The target is an Impact N-terminal domain-containing protein, or one domain of it: MRVTATAEFKLTVERSRFHALLFPAADEEEVTVVIKRRRGELRKANHHCWAMRCRNDAGGLVERSRDDGEVGHPGRVLLELLRREDLEGGILVSRVFGGVKLGVGGVSRAFRQACEGALTAYRSLPARR

The starting design is a 78-residue minibinder: GEIILQKWLREEYDEDGILVYRNLIEFILINDTDFKFVILEYRLNVKTGRVTIDLDIEKYPISQLPEIKPKFIEKYVN

This is the structural model for those sequences.
């Protein structure tokens, strides 16, 4: 099932901010455009972690995950959400470090909470569009 | 099930023998109906202890294997 609308969620944990974005993308190029735009919008973000699940021109199912230097394997957490929900599109969580260290488990839980929040927002959108 | 049919591995170690980089590519058969390639890239920053893993996965019906496999190997393995 393709993602059909953009949904956002913001989470704050120990002064770190996590900005989640679940978004439509028909291919990797569209994912790249969204990620580049978000990097410009959140210039203070330390990490832009993302995953995608899309069909390519050959009909192959392409999956990607990127940790962007963050601990806790957030790219895999995000990809697992897309797989679990059988969604085709992109998920991006950007973290602005707040000065308090989260342990590896704390970071992983925060990324999961952030992307689940974006999914909940997405599922709450009106079905007829 | 999944069966790993081929692997390509490159590793780098620092002066103390600690693994700091791994690129692992796997060619995998899925239930005789599909195949996939998995590219796993592992990086360790020895100063911080931070580990990152990046994944690229491509999955296709087995009927596309003769076309896709040579192109994939040329792009990512060679």
């Amino acid at each position: 099932m393709r993602v059909t609308a953009t949904a956002e969620f913001k989470l704050t944990v120990e002064r770190s901010r996590f900005h989640a974005l679940l978004f439509p993308a028909a291919d990797e190029e569209e994912v790249t455009v969204v990620i580049k735009r978000r990097r410009g919008e959140l210039r203070k973000a330390n990490h832009h972690c993302w995953a995608m699940r899309c069909r390519n021109d050959a009909g192959g199912l392409v999956e990607r995950s990127r940790d962007d230097g963050e601990v806790g394997h957030p790219g895999r957490v995000l990809l697992e959400l897309l797989r679990r929900e059988d969604l085709e599109g992109g998920i991006l969580v950007s973290r602005v470090f707040g000065g308090v260290k989260l342990g590896v488990g704390g970071v992983s839980r925060a990324f999961r909470q952030a992307c689940e929040g974006a999914l909940t927002a997405y599922r709450s959108l009106p079905a007829r569009r | 099930g999944e069966i790993i049919l081929q692997k390509w591995l490159r590793e780098e170690y620092d002066e103390d023998g600690i693994l700091v980089y791994r690129n692992l590519i796997e060619f995998i058969l899925i239930n005789d109906t599909d195949f996939k390639f998995v590219i796993l890239e592992y990086r360790l920053n020895v100063k911080t202890g931070r580990v990152t893993i990046d994944l690229d996965i491509e999955k296709y019906p087995i009927s596309q294997l003769p076309e896709i496999k040579p192109k994939f190997i040329e792009k990512y393995v060679n």

The site centres on a target strand running from G60 to R66, with the following loop (D67 to G69) and helical residues R76, L79 and R83 nearby. The binder's fourth strand pairs with this strand through backbone hydrogen bonds from L55, I57 and K59. Nothing here is measured: all structures and effects on binding are computed. Each mutant derives from, and is compared with, the current lead, initially the starting design.

## Mutant 1: V51T, T52H, D56E

Binder V51 has no stable contact, T52 grazes target G69, and D56 forms salt bridges with target R64 and R66. With all three replaced, the mutant ranks lower. H52 gains packing on target D68 and G69, while E56 bridges only to R64. The responsible mutation cannot be singled out.

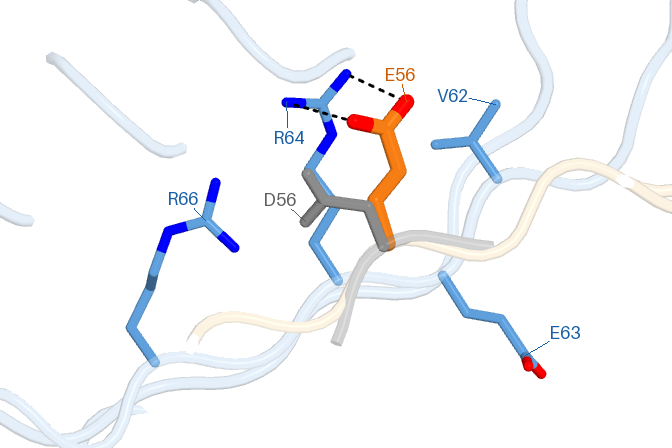
D56E near target R64 and R66, with the old side chain gray, the new one orange and target residues blue. In every panel, a dashed line is a polar contact in that particular model; the text follows the consensus of the predictions, so the two can differ.

## Mutant 2: L55V, D56E, I68M

D56E is now combined with mutations at binder L55, whose backbone bonds to target S65 and R66, and helical I68, which brushes target A58. Computed binding goes down sharply. No reliable complex emerges, leaving no contacts to explain the drop.

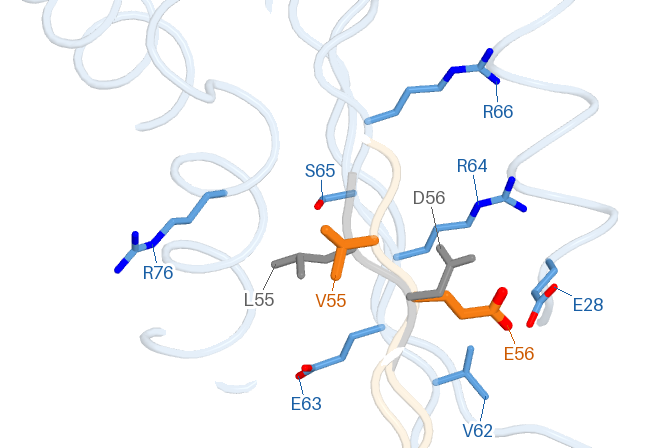
L55V and D56E with target R64, S65, R66 and R76.

## Mutant 3: L40N, L55Y, I57V

Binder L40, on the third strand, makes no lasting contact, while L55 and I57 pair with the backbone of target S65 and E63. The mutations are predicted to improve binding, and this mutant becomes the current lead.

The pairing survives, and Y55 now rests against target R76 and L79 and hydrogen-bonds to R83. Binder N40 bonds to target R76, and binder R50 gains a salt bridge to target D68. The aromatic ring plausibly extends the interface onto the helix, although its contribution is not isolated.

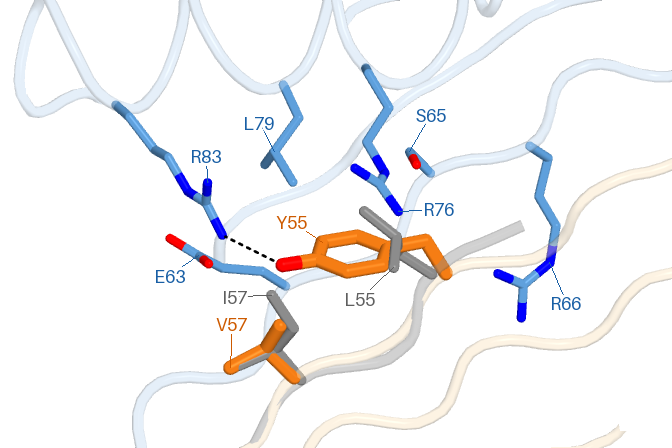
L55Y and I57V with target E63, S65, R76, L79 and R83.

## Mutant 4: D56E

Binder D56, salt-bridged to target R64 and R66, is lengthened by one methylene. Predicted affinity is far lower. E56 keeps the R64 bridge but loses its packing there and the bridge to R66. Since the charge is unchanged, the longer, more flexible side chain probably fits poorly.

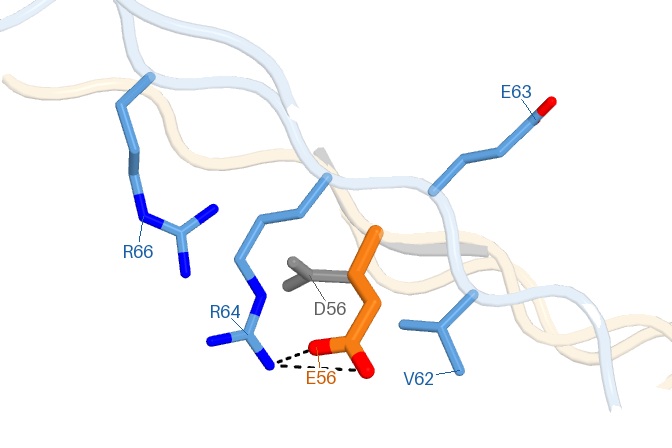
D56E beside target V62, E63, R64 and R66.

## Mutant 5: V51I, K59Y, V77I

Binder V51 skims target G69, K59 pairs with the backbone of target L61, and helical V77 has no consistent contact. This mutant ranks higher, and all three mutations are carried forward.

Y59 keeps the pairing, lies against target L61 and E63, and hydrogen-bonds to E63. Tyrosine suits such a mixed surface, offering a ring for packing and a hydroxyl for the carboxylate. I51 and I77 add no contacts, so Y59 is the likeliest contributor, though it is not tested alone.

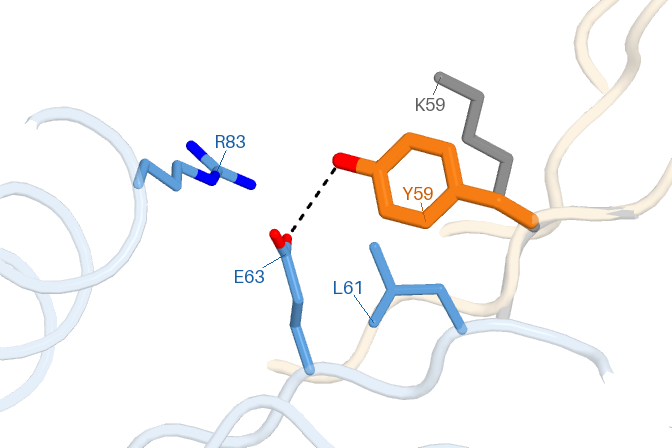
K59Y with target L61, E63 and R83.

## Mutant 6: Y60F

Binder Y60, which hydrogen-bonds to target N56 and sits against G60, loses its hydroxyl. The change is expected to reduce affinity greatly. F60 merely packs against target N56, while binder E58 and Y59 take up hydrogen bonds to that residue. These apparently cannot replace the tyrosine's bond.

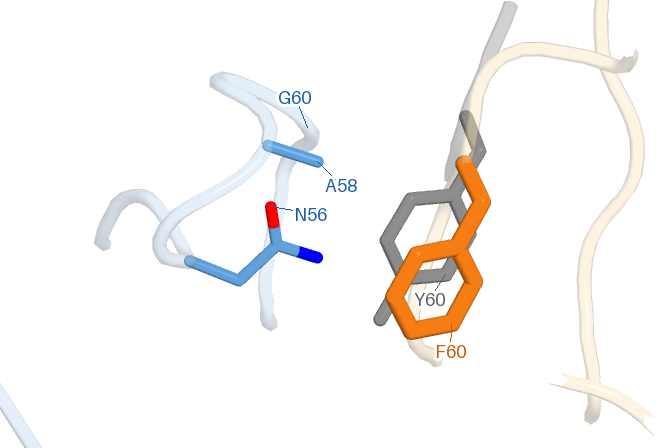
Y60F with target N56, A58 and G60.

## Mutant 7: R50M, D54Y, Y59D

Binder R50 and D54 form salt bridges with target D68 and R66, respectively, and Y59 covers target L61 and E63. The mutant ranks far lower and cannot be docked with confidence. Removing those charge pairs, or placing a carboxylate beside target E63, could be responsible.

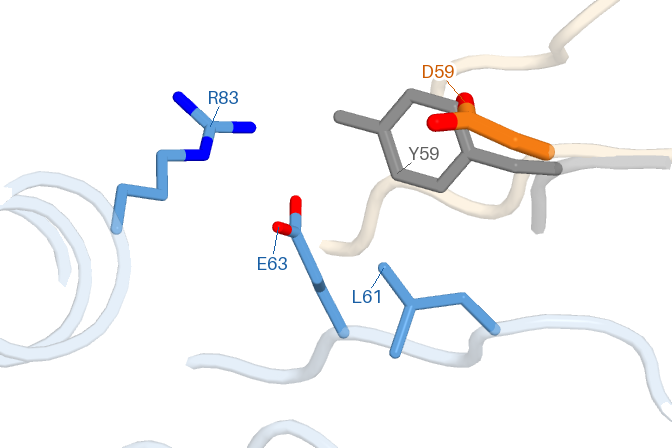
Y59D, laid onto the earlier design's pose, with target L61, E63 and R83.

## Mutant 8: Y55S, E58P, Y59L

Binder Y55 contacts target R76 and L79, E58 contacts target V62, and Y59 contacts target L61 and E63. Replacing them is predicted to impair binding severely, and the binder's placement becomes uncertain. Both rings are gone, and proline, lacking an amide hydrogen, probably distorts the pairing strand.

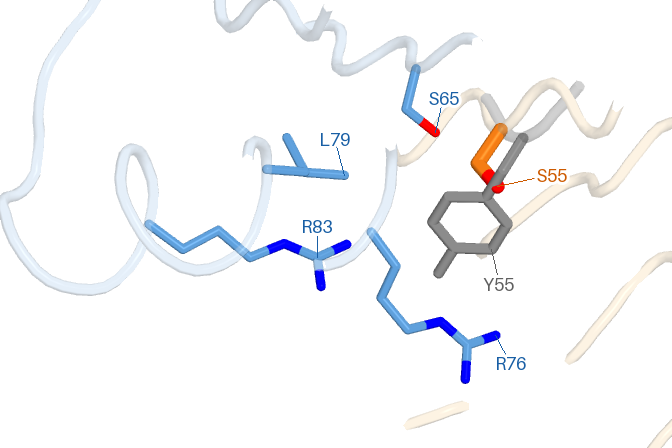
Y55S with target S65, R76, L79 and R83.

## Mutant 9: R50Q, D54T, E58M

Three charged binder residues become neutral: R50 and D54, bridged to target D68 and R66, and E58, which leans on target V62. Computed binding falls steeply. Q50 and T54 retain packing but no salt bridges, and M58 only grazes target L61 and R64. Lost charge complementarity is a reasonable explanation, but the individual effects are unresolved.

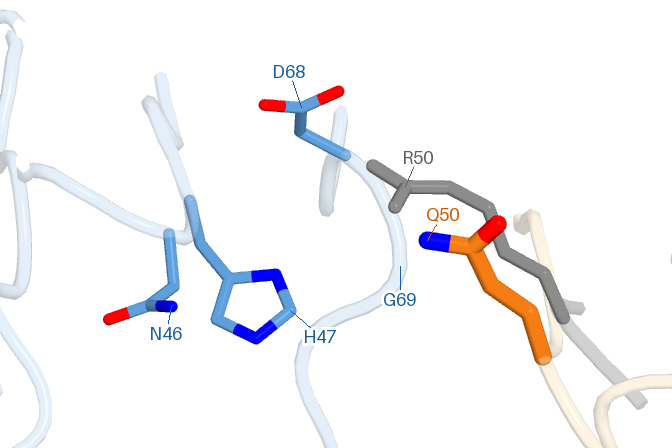
R50Q with target N46, H47, D68 and G69.

## Mutant 10: D16N, Y55L, Y59R

Binder D16 lies in a loop with no regular contact, whereas Y55 meets the target helix and Y59 meets target L61 and E63. Predicted affinity is lower for this combination. L55 and R59 preserve the strand pairing but lose the tyrosines' side-chain contacts, and binder E58 leaves target V62. Backbone bonds alone seem unable to compensate.

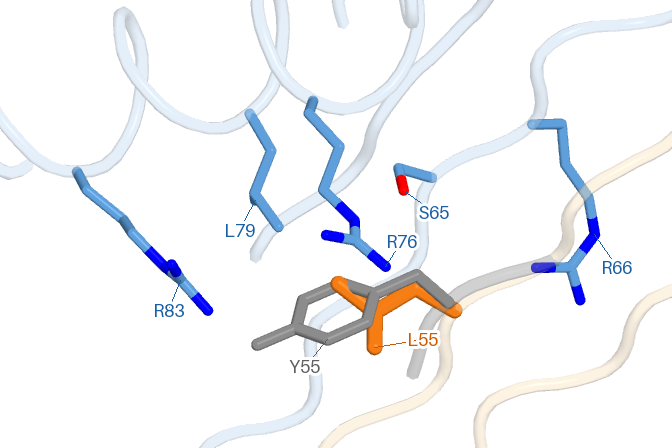
Y55L with target S65, R66, R76 and L79.

## Mutant 11: I51V, Y55L, Y59R

The same tyrosine replacements accompany a reversion of binder I51, which lightly touches target G69. This mutant ranks much lower. L55 reaches target R76 but not L79, R59 offers only backbone pairing, and V51 loses its light contact. The missing rings probably matter again, though the contacts do not clearly explain the larger drop.

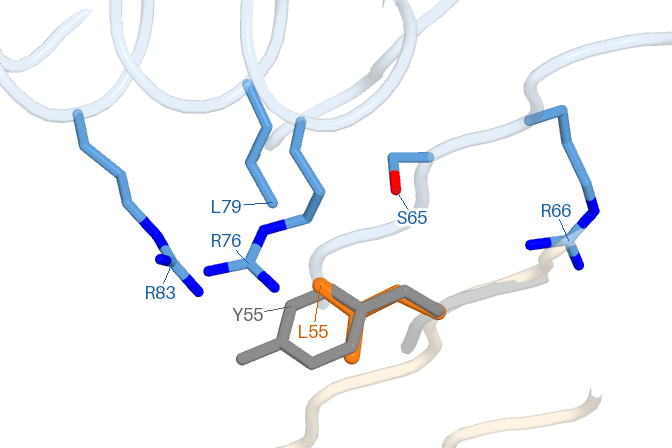
Y55L beside target R76, L79 and R83.

## Mutant 12: R50L, I53V, D56H

Binder R50 bridges to target D68, I53 loosely contacts target S65 to D67 and H73, and D56 bridges to target R64 and R66. Computed binding is essentially unchanged, and the current lead stays. Those salt bridges vanish, but binder I51 and V53 now pair with the backbone of target G69 and D67. Gains and losses may cancel.

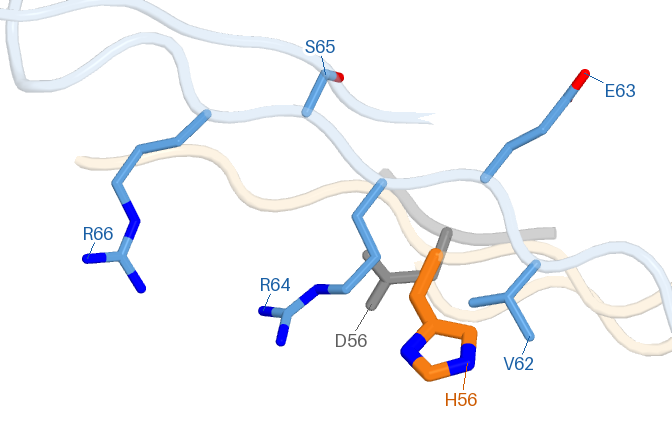
D56H with target R64, S65 and R66.

## Mutant 13: I53N, Y55D, D56E

Binder I53 lies loosely along the target strand and loop, Y55 rests on target R76 and L79, and D56 engages target R64 and R66. A large reduction in affinity is expected from these mutations, and no dependable binding mode is found. D56E is already unfavorable alone, and trading nonpolar surface for small polar groups may add to the cost.

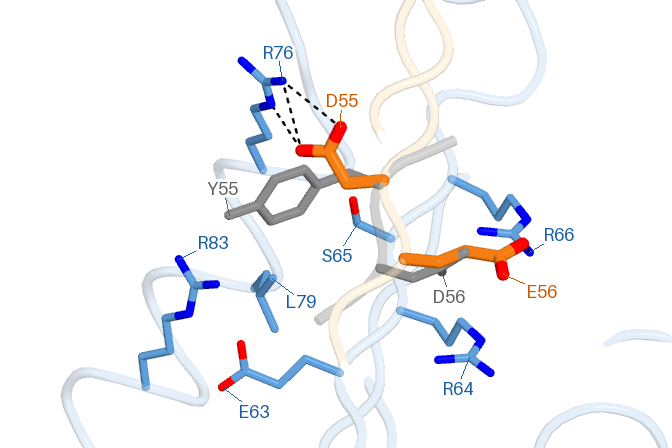
Y55D and D56E with target R64, R66, R76 and L79.

## Mutant 14: V57N

Binder V57, paired with the backbone of target E63, becomes polar. The mutant ranks far lower. N57 adds a hydrogen bond to E63, but binder Y59 loses its own, and binder Y55 and R50 stop packing against target R76 and G69. Valine, which favors strands, may help hold its neighbors in position.

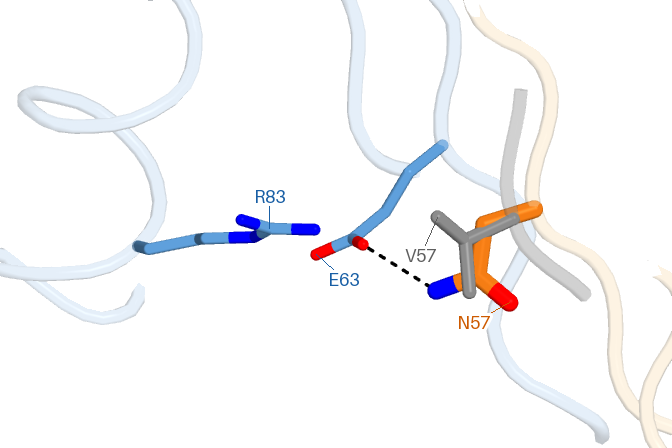
V57N with target E63 and R83.

## Mutant 15: V57K

The same valine opposite target E63 is replaced by lysine. Computed binding goes down markedly. K57 keeps the pairing but brings a positive charge close to target R83, and the same neighboring contacts are lost as with asparagine. Repulsion may contribute, but the shared losses suggest a preference for a nonpolar, β-branched residue.

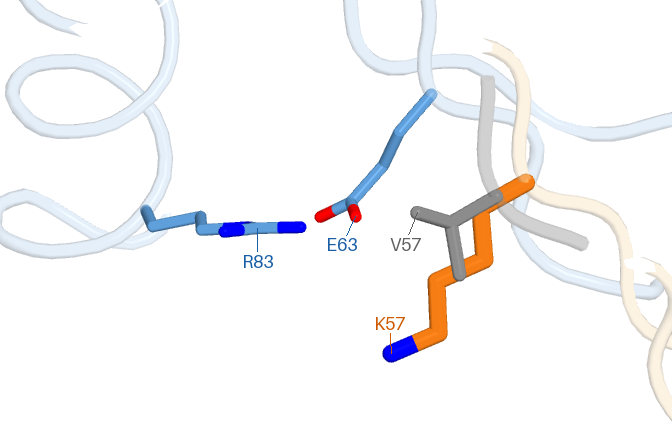
V57K with target E63 and R83.

## Mutant 16: D56H

Binder D56, the salt-bridge partner of target R64 and R66, becomes histidine with no accompanying mutation. Predicted affinity is higher, and the mutation is kept.

H56 lies against target R64 without either bridge. Binder I51 gains backbone pairing with target G69, and binder T52 settles against target R66. The flat imidazole may suit the arginine's surface and let the strands pair further. Shape thus seems to matter more than charge here, and a lost salt bridge alone cannot explain D56E. In mutant 12, R50L, I53V or both presumably offset this benefit.

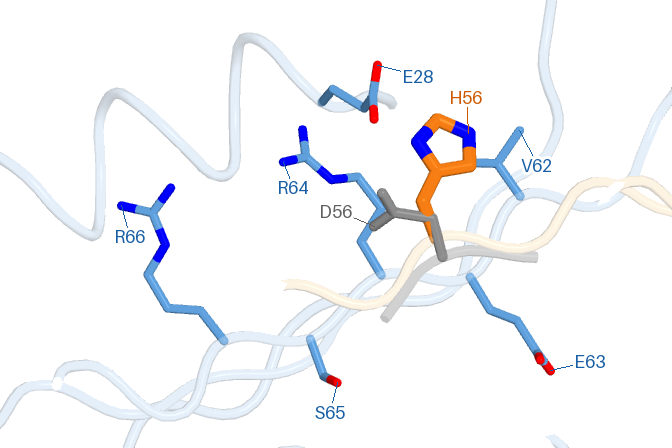
D56H with target E28, V62, R64 and R66.

## The final design

Mutant 16 is the best design overall and ranks far higher than the start. It carries L40N, V51I, L55Y, D56H, I57V, K59Y and V77I, and its interface is modelled with confidence.

Its sequence is: GEIILQKWLREEYDEDGILVYRNLIEFILINDTDFKFVINEYRLNVKTGRITIDYHVEYYPISQLPEIKPKFIEKYIN

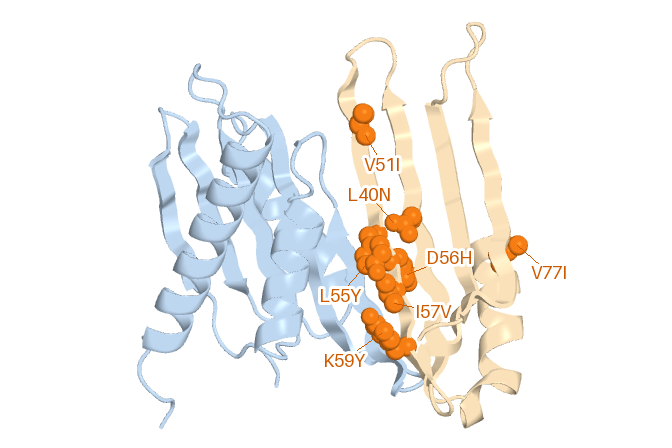
The final complex, with the target pale blue, the binder pale orange and side chains that differ from the start as orange spheres.

The predictions favor a binder strand whose positions 51, 53, 55, 57 and 59 pair with the backbone of target G69, D67, S65, E63 and L61. They favor tyrosine at 55 to reach target R76 and L79, tyrosine at 59 to cover target L61 and E63, and a compact nonpolar residue such as valine between them. Position 60 prefers tyrosine, with its hydroxyl available to target N56, and position 56 prefers histidine against target R64. Binder R50 and D54 complement target D68 and R66, although their value, like that of Y55 and Y59, is inferred from combined mutations.

The changes to avoid, by the same predictions, are glutamate at 56, asparagine or lysine at 57 and phenylalanine at 60. Combined mutations also caution against proline within the strand, neutralizing positions 50 and 54 together, and removing the rings at 55 and 59.